Student: The target is a DUF7716 domain-containing protein from Burkholderia.

Target sequence: MSTLTTTTASLKHILEHPGDFSGWLCLPPMPWTLDTDGVFTEDANDANDPETDTPPATAPQPGWRVTLSSATIEDIVINAHDQVDEPSVAQLFDAFVFYVDNEEFILL

Starting minibinder: SLRELKEDLRELYVILREAERESGDRRIRALLEFYRAAMRAGASEFVLRRIYAEFQRAYYFLARLERDRRRRQ

The two are predicted to dock like this:
Amino acid sequence: MSTLTTTTASLKHILEHPGDFSGWLCLPPMPWTLDTDGVFTEDANDANDPETDTPPATAPQPGWRVTLSSATIEDIVINAHDQVDEPSVAQLFDAFVFYVDNEEFILL
Amino acid sequence: SLRELKEDLRELYVILREAERESGDRRIRALLEFYRAAMRAGASEFVLRRIYAEFQRAYYFLARLERDRRRRQ
Repeated sequence: MSTLTTTTASLKHILEHPGDFSGWLCLPPMPWTLDTDGVFTEDANDANDPETDTPPATAPQPGWRVTLSSATIEDIVINAHDQVDEPSVAQLFDAFVFYVDNEEFILL
Repeated sequence: SLRELKEDLRELYVILREAERESGDRRIRALLEFYRAAMRAGASEFVLRRIYAEFQRAYYFLARLERDRRRRQ
């Protein structure tokens, strides 16, 4: 039996607290800002193996897109900290958008 | 620059090779084999950038597992 859970937070909050979320982040259509609210969705059947998880086929809201897993977002933030001692939230946002567009870590 | 990309690839290669030797992880092994084949074939910068992204993903996954173990202890 599949149980879907959701958590809503702004991109700013997500990027400042990347370890607090699970599942896949869904966002409304671009453009995005730090104030854009996203929704994390998690299928309970995918617990404990994020490396083999596949993204949901569609976002729960019409017109929204599935973007990145919480694990990937956390890696993006950690990578930014590996490059810059105290990356700004704006730099974290740029890193997030770059990864969505390119599937690569940004060079800060 | 391409030179910097190759240097970065080499650094991660060493780390991932040691992790593969310790774990026997088949996904890491296949990735390292692909990298070696790409280098022998003179792969383009585009291909090497894609491999570098895969190396980084593997590295951060391993780093996250280690951080989780340490936090539980």

All structures and outcomes here are computed, with each effect judged by how a predicted interface scores and nothing measured in a lab.

What does R57K do? The binder's Arg57, on helix 3, hydrogen bonds to the target's Tyr99 and the backbone of its Glu103.

Tutor: Predicted affinity rises, and this mutant becomes the running best. Lys57 keeps the backbone hydrogen bond and now rests against Tyr99. Its slimmer tip may fit better there while preserving the positive charge.

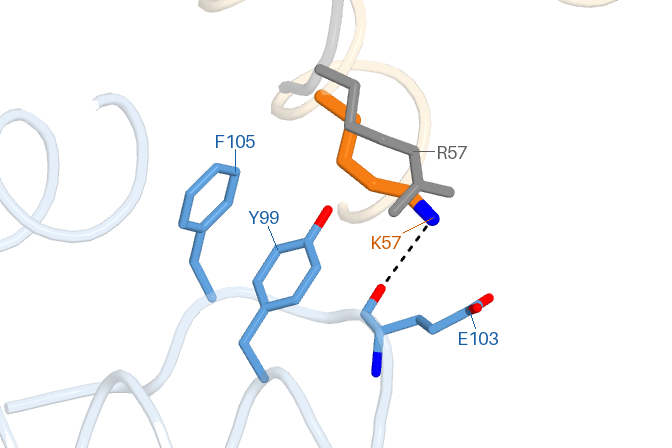
R57K beside target Tyr99, Glu103 and Phe105, with the old side chain gray, the new one orange and target residues blue. Throughout, dashed lines are the polar contacts of just the one model drawn; the text follows the consensus of the predictions, so the two can differ.

Student: What about F34L? Phe34, on binder helix 2, has no consistent contact with the target.

Tutor: Computed binding is about level, so Phe34 stays. Leucine makes no steady contact either. A salt bridge appears between binder Arg71 and target Glu74, without evident benefit.

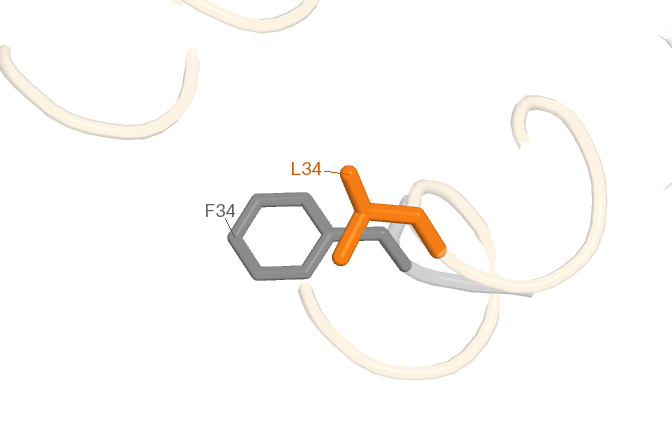
F34L, with no target residue near enough to draw.

Student: And R64H? Arg64, on helix 3, lies against the target's Ala71 and forms a salt bridge with its Asp75.

Tutor: Computed binding goes down sharply, and the binder can no longer be placed with confidence. Histidine is shorter and mostly neutral, so it probably cannot replace the pairing with Asp75.

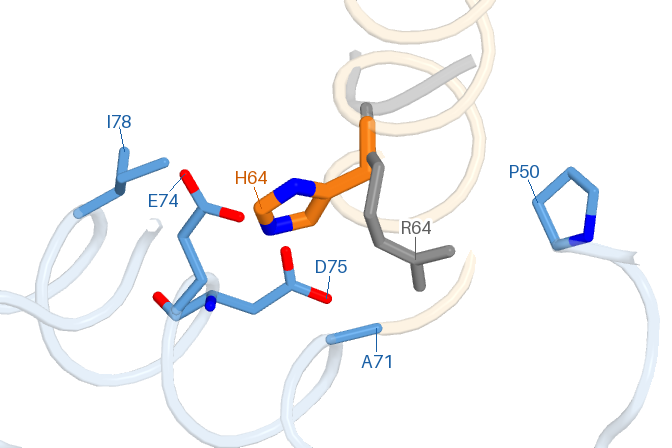
R64H overlaid on the earlier pose, near target Ala71, Glu74 and Asp75.

Student: Ala53, also on helix 3, sits against the target's Glu104. How does A53D fare?

Tutor: It is a far poorer predicted binder, with no reliable docking arrangement. The mutation would put one carboxylate beside another, so repulsion is a likely cause, perhaps along with crowding.

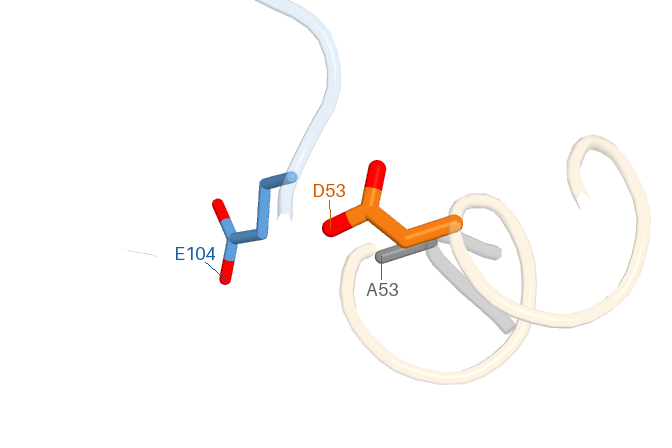
A53D beside target Glu104.

Student: What if R64M replaces the arginine that touches target Ala71 and Asp75?

Tutor: Predicted affinity falls steeply, and the binder's position becomes uncertain. Methionine is long and flexible but uncharged, which suggests that reach and nonpolar packing cannot substitute for the salt bridge.

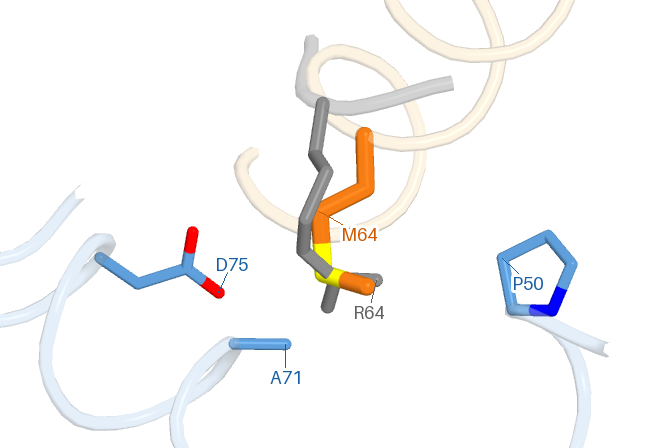
R64M overlaid on the earlier pose, near target Pro50, Ala71 and Asp75.

Student: R50K+A63R changes two helix 3 residues, neither in steady contact with the target. What happens?

Tutor: Computed binding goes up greatly, and both mutations join the running best. Lys50 forms a salt bridge with target Glu104, and Arg63 with target Asp82. The binder also shifts, so that its Arg67 lies against target Glu74 and pairs with both Glu74 and Asp75. Extra positive charge plausibly suits this acidic surface, though neither mutation can be credited alone.

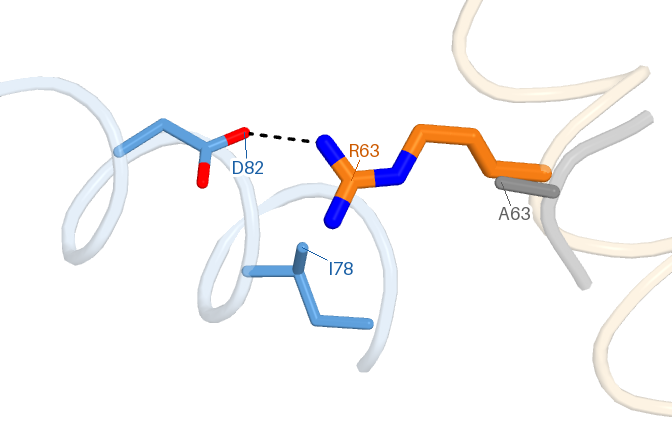
A63R near target Ile78 and Asp82.

Student: How about R67K+D68N, further along helix 3? Arg67 has those two salt bridges and touches target Ile78, while Asp68 has no regular partner.

Tutor: The mutant is inferior by the score and is set aside. Lys67 only grazes Glu74, and binder Arg71 loses its bridge to that residue. Asn68 gains packing and a hydrogen bond with target Asn48. The lost charge pairs may outweigh that gain, but the two mutations' effects cannot be separated.

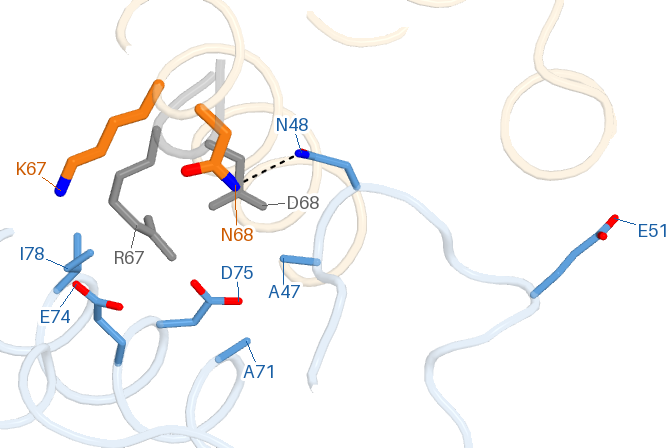
R67K+D68N near target Asn48, Glu74, Asp75 and Ile78.

Student: And F61R? Phe61, on helix 3, touches target Glu51 in the starting design but has no steady contact in the running best.

Tutor: This is a better predicted binder, and F61R is carried forward. Arg61 forms a salt bridge with Glu51, likely a better match for an acidic loop than an aromatic ring. The binder shifts again, and its Lys57 regains packing against target Tyr99. The gain comes despite binder Arg67 losing its packing on target Glu74 and its bridge to Asp75, and binder Arg71 losing its bridge to Glu74.

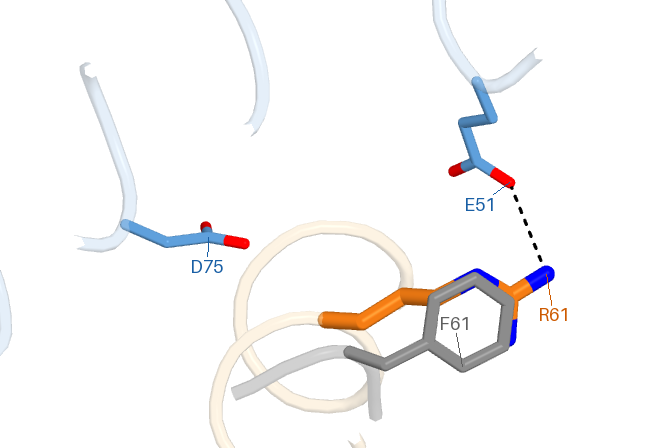
F61R near target Glu51 and Asp75.

Student: Binder Arg64 still touches target Ala71 and pairs with Asp75. What does R64I give?

Tutor: A large fall in predicted affinity, with no dependable placement on the target. Isoleucine is short, branched and nonpolar, so once again the missing partner for Asp75 is the likely problem.

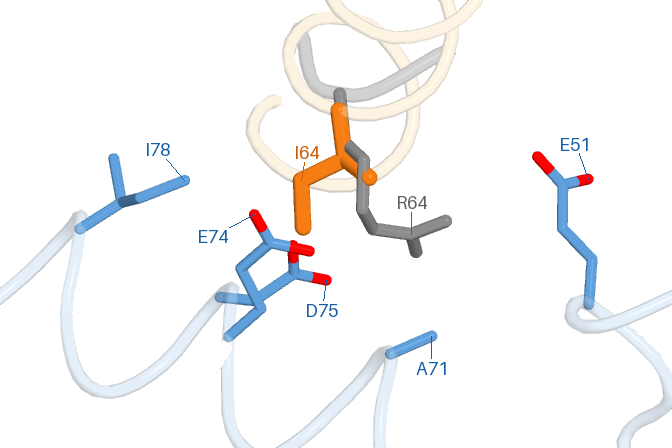
R64I overlaid on the earlier pose, near target Ala71, Glu74 and Asp75.

Student: What about Y60L+R64Y? Tyr60, on helix 3, nestles among the target's Asp75, Ile78, Asn79, Asp82 and Phe105, hydrogen bonding to Asn79 and Asp82. Arg64 has its contacts with Ala71 and Asp75.

Tutor: By the score it is far inferior, and the predicted complex is too uncertain to read contacts from. Leucine cannot make Tyr60's hydrogen bonds, and tyrosine lacks Arg64's charge. Either loss, or both, could be responsible.

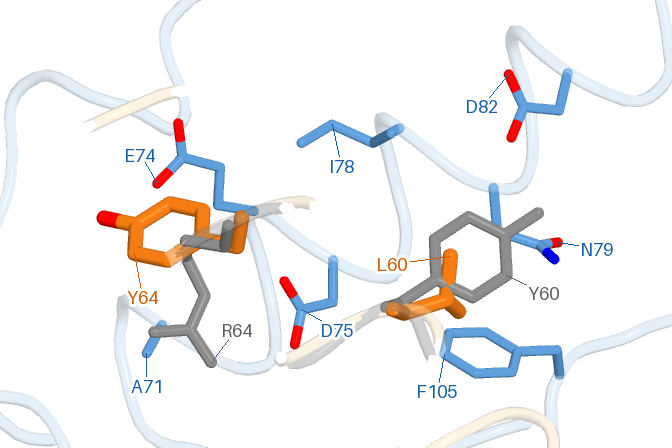
Y60L+R64Y overlaid on the earlier pose, near target Ala71, Asp75, Asn79 and Asp82.

Student: Binder Arg67 now only brushes target Ile78. How does R67M do?

Tutor: Computed binding goes down a long way. Met67 has no lasting contact, but losing so faint a touch hardly explains the size of the drop. Arginine's charge may attract the nearby acidic residues even without a steady salt bridge.

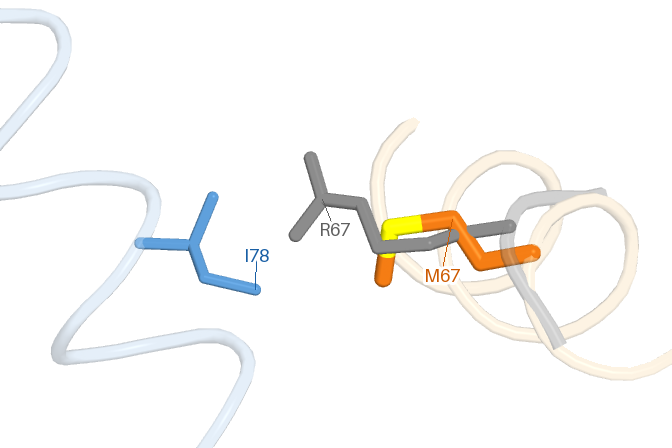
R67M near target Ile78.

Student: And L65G? Leu65, on helix 3, makes marginal contact with target Glu51.

Tutor: Predicted affinity falls, so leucine stays. Gly65 has no steady partner, and binder Lys57 loses its packing against target Tyr99. Glycine tends to loosen helices, which might account for an effect two turns away.

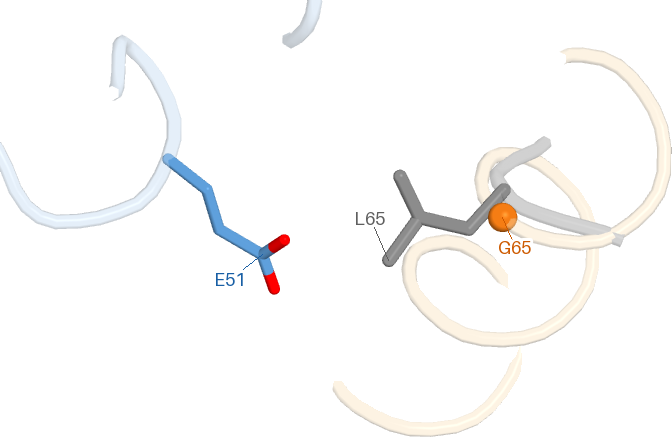
L65G near target Glu51.

Student: What does Y60L do alone? Tyr60 still touches target Asp75, Ile78 and Phe105 and hydrogen bonds to Asn79 and Asp82.

Tutor: It makes a much poorer predicted binder, with no trustworthy pose even though Arg64 is present. A hydrophobic side chain seems insufficient here, probably because the site uses both the broad ring and its hydroxyl.

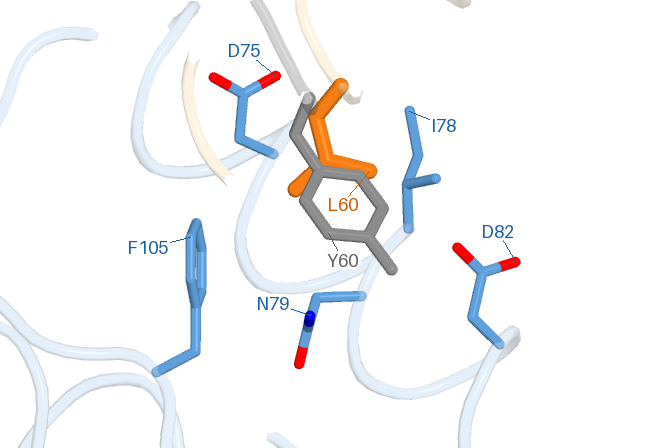
Y60L among target Asp75, Ile78, Asn79, Asp82 and Phe105.

Student: Leu62 is on helix 3 too, without a consistent target contact. What comes of L62V?

Tutor: The mutant is superior by the score and becomes the running best. Val62 has no consistent contact either, so the contacts do not explain the gain.

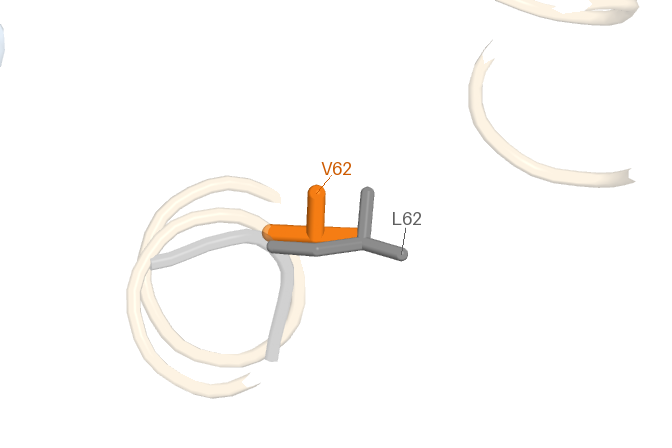
L62V, with no target residue near enough to draw.

Student: How about R61Q, at the arginine that pairs with target Glu51?

Tutor: Predicted affinity falls heavily. The salt bridge is gone, and Gln61 just skims target Asp75. Glutamine is polar but neutral, so hydrogen bonding ability alone appears not to be enough.

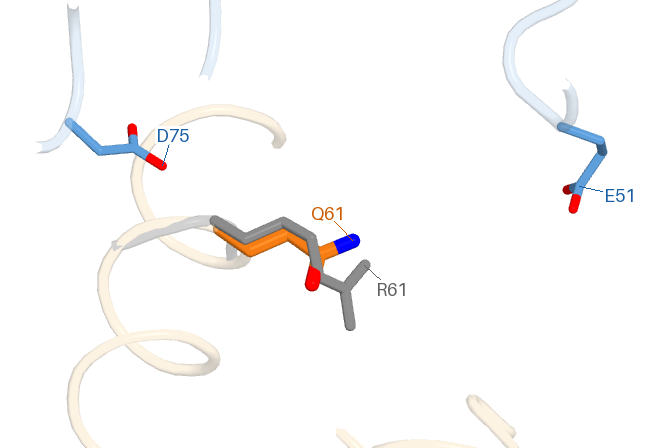
R61Q near target Glu51 and Asp75.

Student: And R61A, replacing that same partner of Glu51?

Tutor: Here too computed binding goes down sharply. Ala61 makes only glancing contact with target Asp75. Arginine outranks phenylalanine, glutamine and alanine at this position, which points to the value of a long, positive side chain.

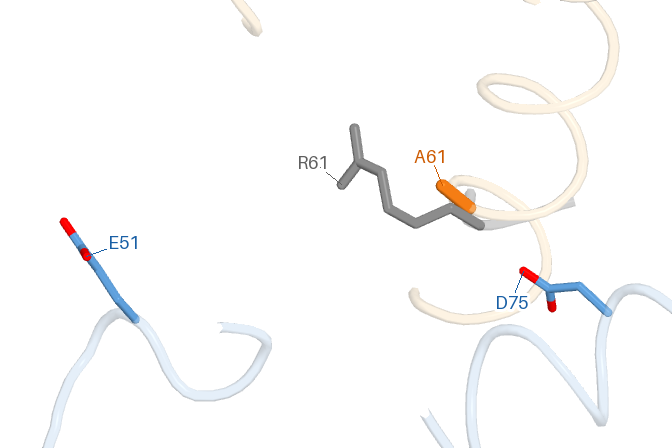
R61A near target Glu51 and Asp75.

Student: What does Y60E do, given the tyrosine's packing and its hydrogen bonds to target Asn79 and Asp82?

Tutor: It is far inferior by the score, and no convincing bound arrangement emerges. Glutamate gives up the ring and would bring a negative charge between the target's Asp75 and Asp82, where it is probably repelled.

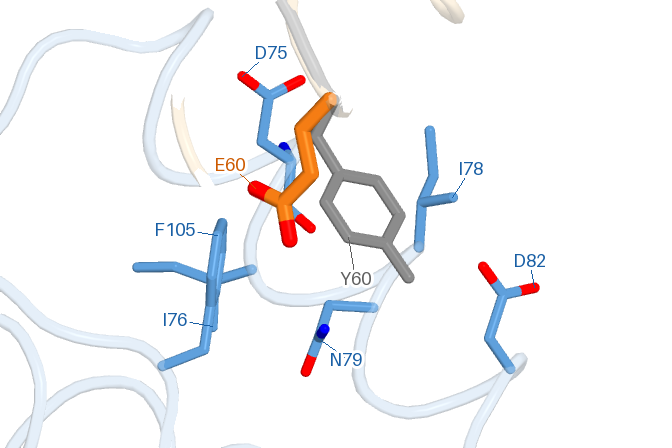
Y60E overlaid on the earlier pose, near target Asp75, Asn79, Asp82 and Phe105.

Student: Y60S+R63K changes two partners of target Asp82: Tyr60, with its packing and hydrogen bonds, and Arg63, with its salt bridge. How does it fare?

Tutor: The mutant is a far poorer predicted binder, and where it sits is unclear. Serine has a hydroxyl but lacks the ring's bulk and reach. The other Tyr60 mutants make that a plausible cause, although the part played by R63K is unknown.

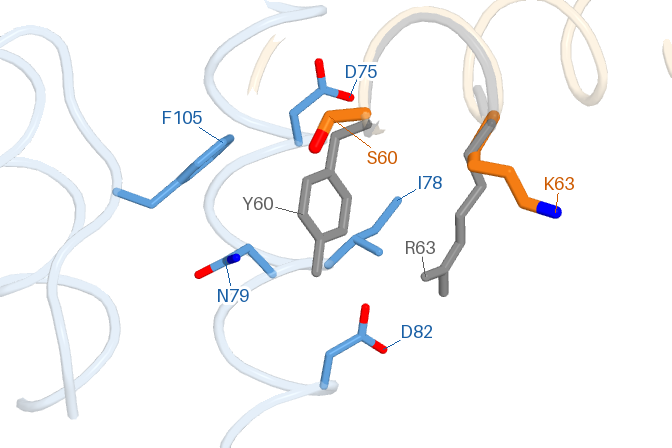
Y60S+R63K overlaid on the earlier pose, near target Ile78, Asn79 and Asp82.

Student: In the running best, Arg67 forms a salt bridge with target Glu74. What about R67A?

Tutor: Predicted affinity falls a great deal. Ala67 has no steady contact with the target. As with methionine, the likely cost is the removal of a positive charge beside an acidic stretch of helix.

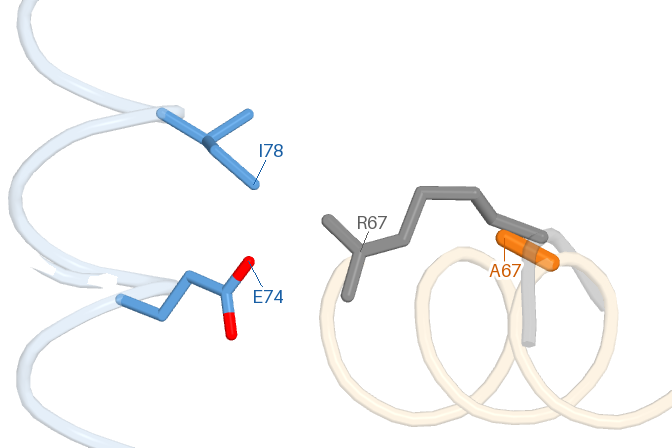
R67A near target Glu74 and Ile78.

Student: Which design ranks highest overall?

Tutor: The one carrying R50K+R57K+F61R+L62V+A63R, a far better predicted binder than the starting design, with a confidently modelled interface.

Its sequence: SLRELKEDLRELYVILREAERESGDRRIRALLEFYRAAMRAGASEFVLRKIYAEFQKAYYRVRRLERDRRRRQ

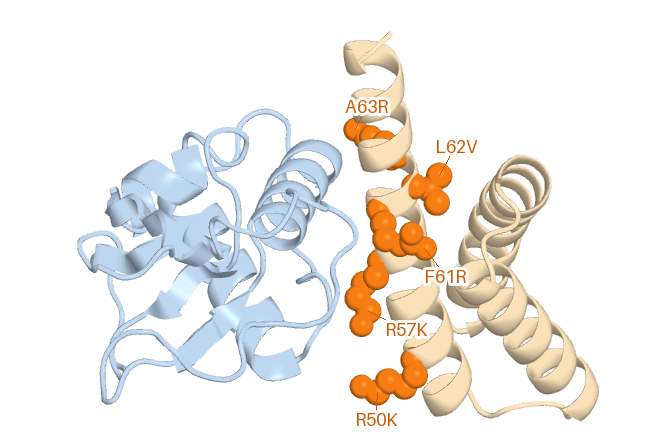
The whole final complex, with the target pale blue, the binder pale orange and side chains that differ from the start as orange spheres.

Student: What does this target want from a binder?

Tutor: The predictions favor a helix that presents a tyrosine surrounded by positive side chains. Binder Tyr60 lies against target Asp75, Ile78 and Phe105 and hydrogen bonds to Asn79 and Asp82. Around it, binder Arg61, Arg64 and Arg67 pair with target Glu51, Asp75 and Glu74, respectively. Every mutant that replaces one of these four has lower computed binding.

Lysine is favored over arginine at binder position 57, against target Tyr99, Phe105 and the Glu103 backbone. Binder Lys50 and Arg63, supported only as a pair, reach target Glu104 and Asp82. Val62 is favored for reasons the contacts do not show. Binder Gln56 touches target Phe105, and Arg27 on binder helix 2 pairs with target Asp53, but no mutant tests either.

The predictions argue against acidic residues at binder positions 53 and 60, neutral replacements for the arginines at 61, 64 and 67, and a smaller side chain in place of Tyr60. They favor keeping the small Ala53 against target Glu104, and leucine over glycine at position 65, beside target Glu51.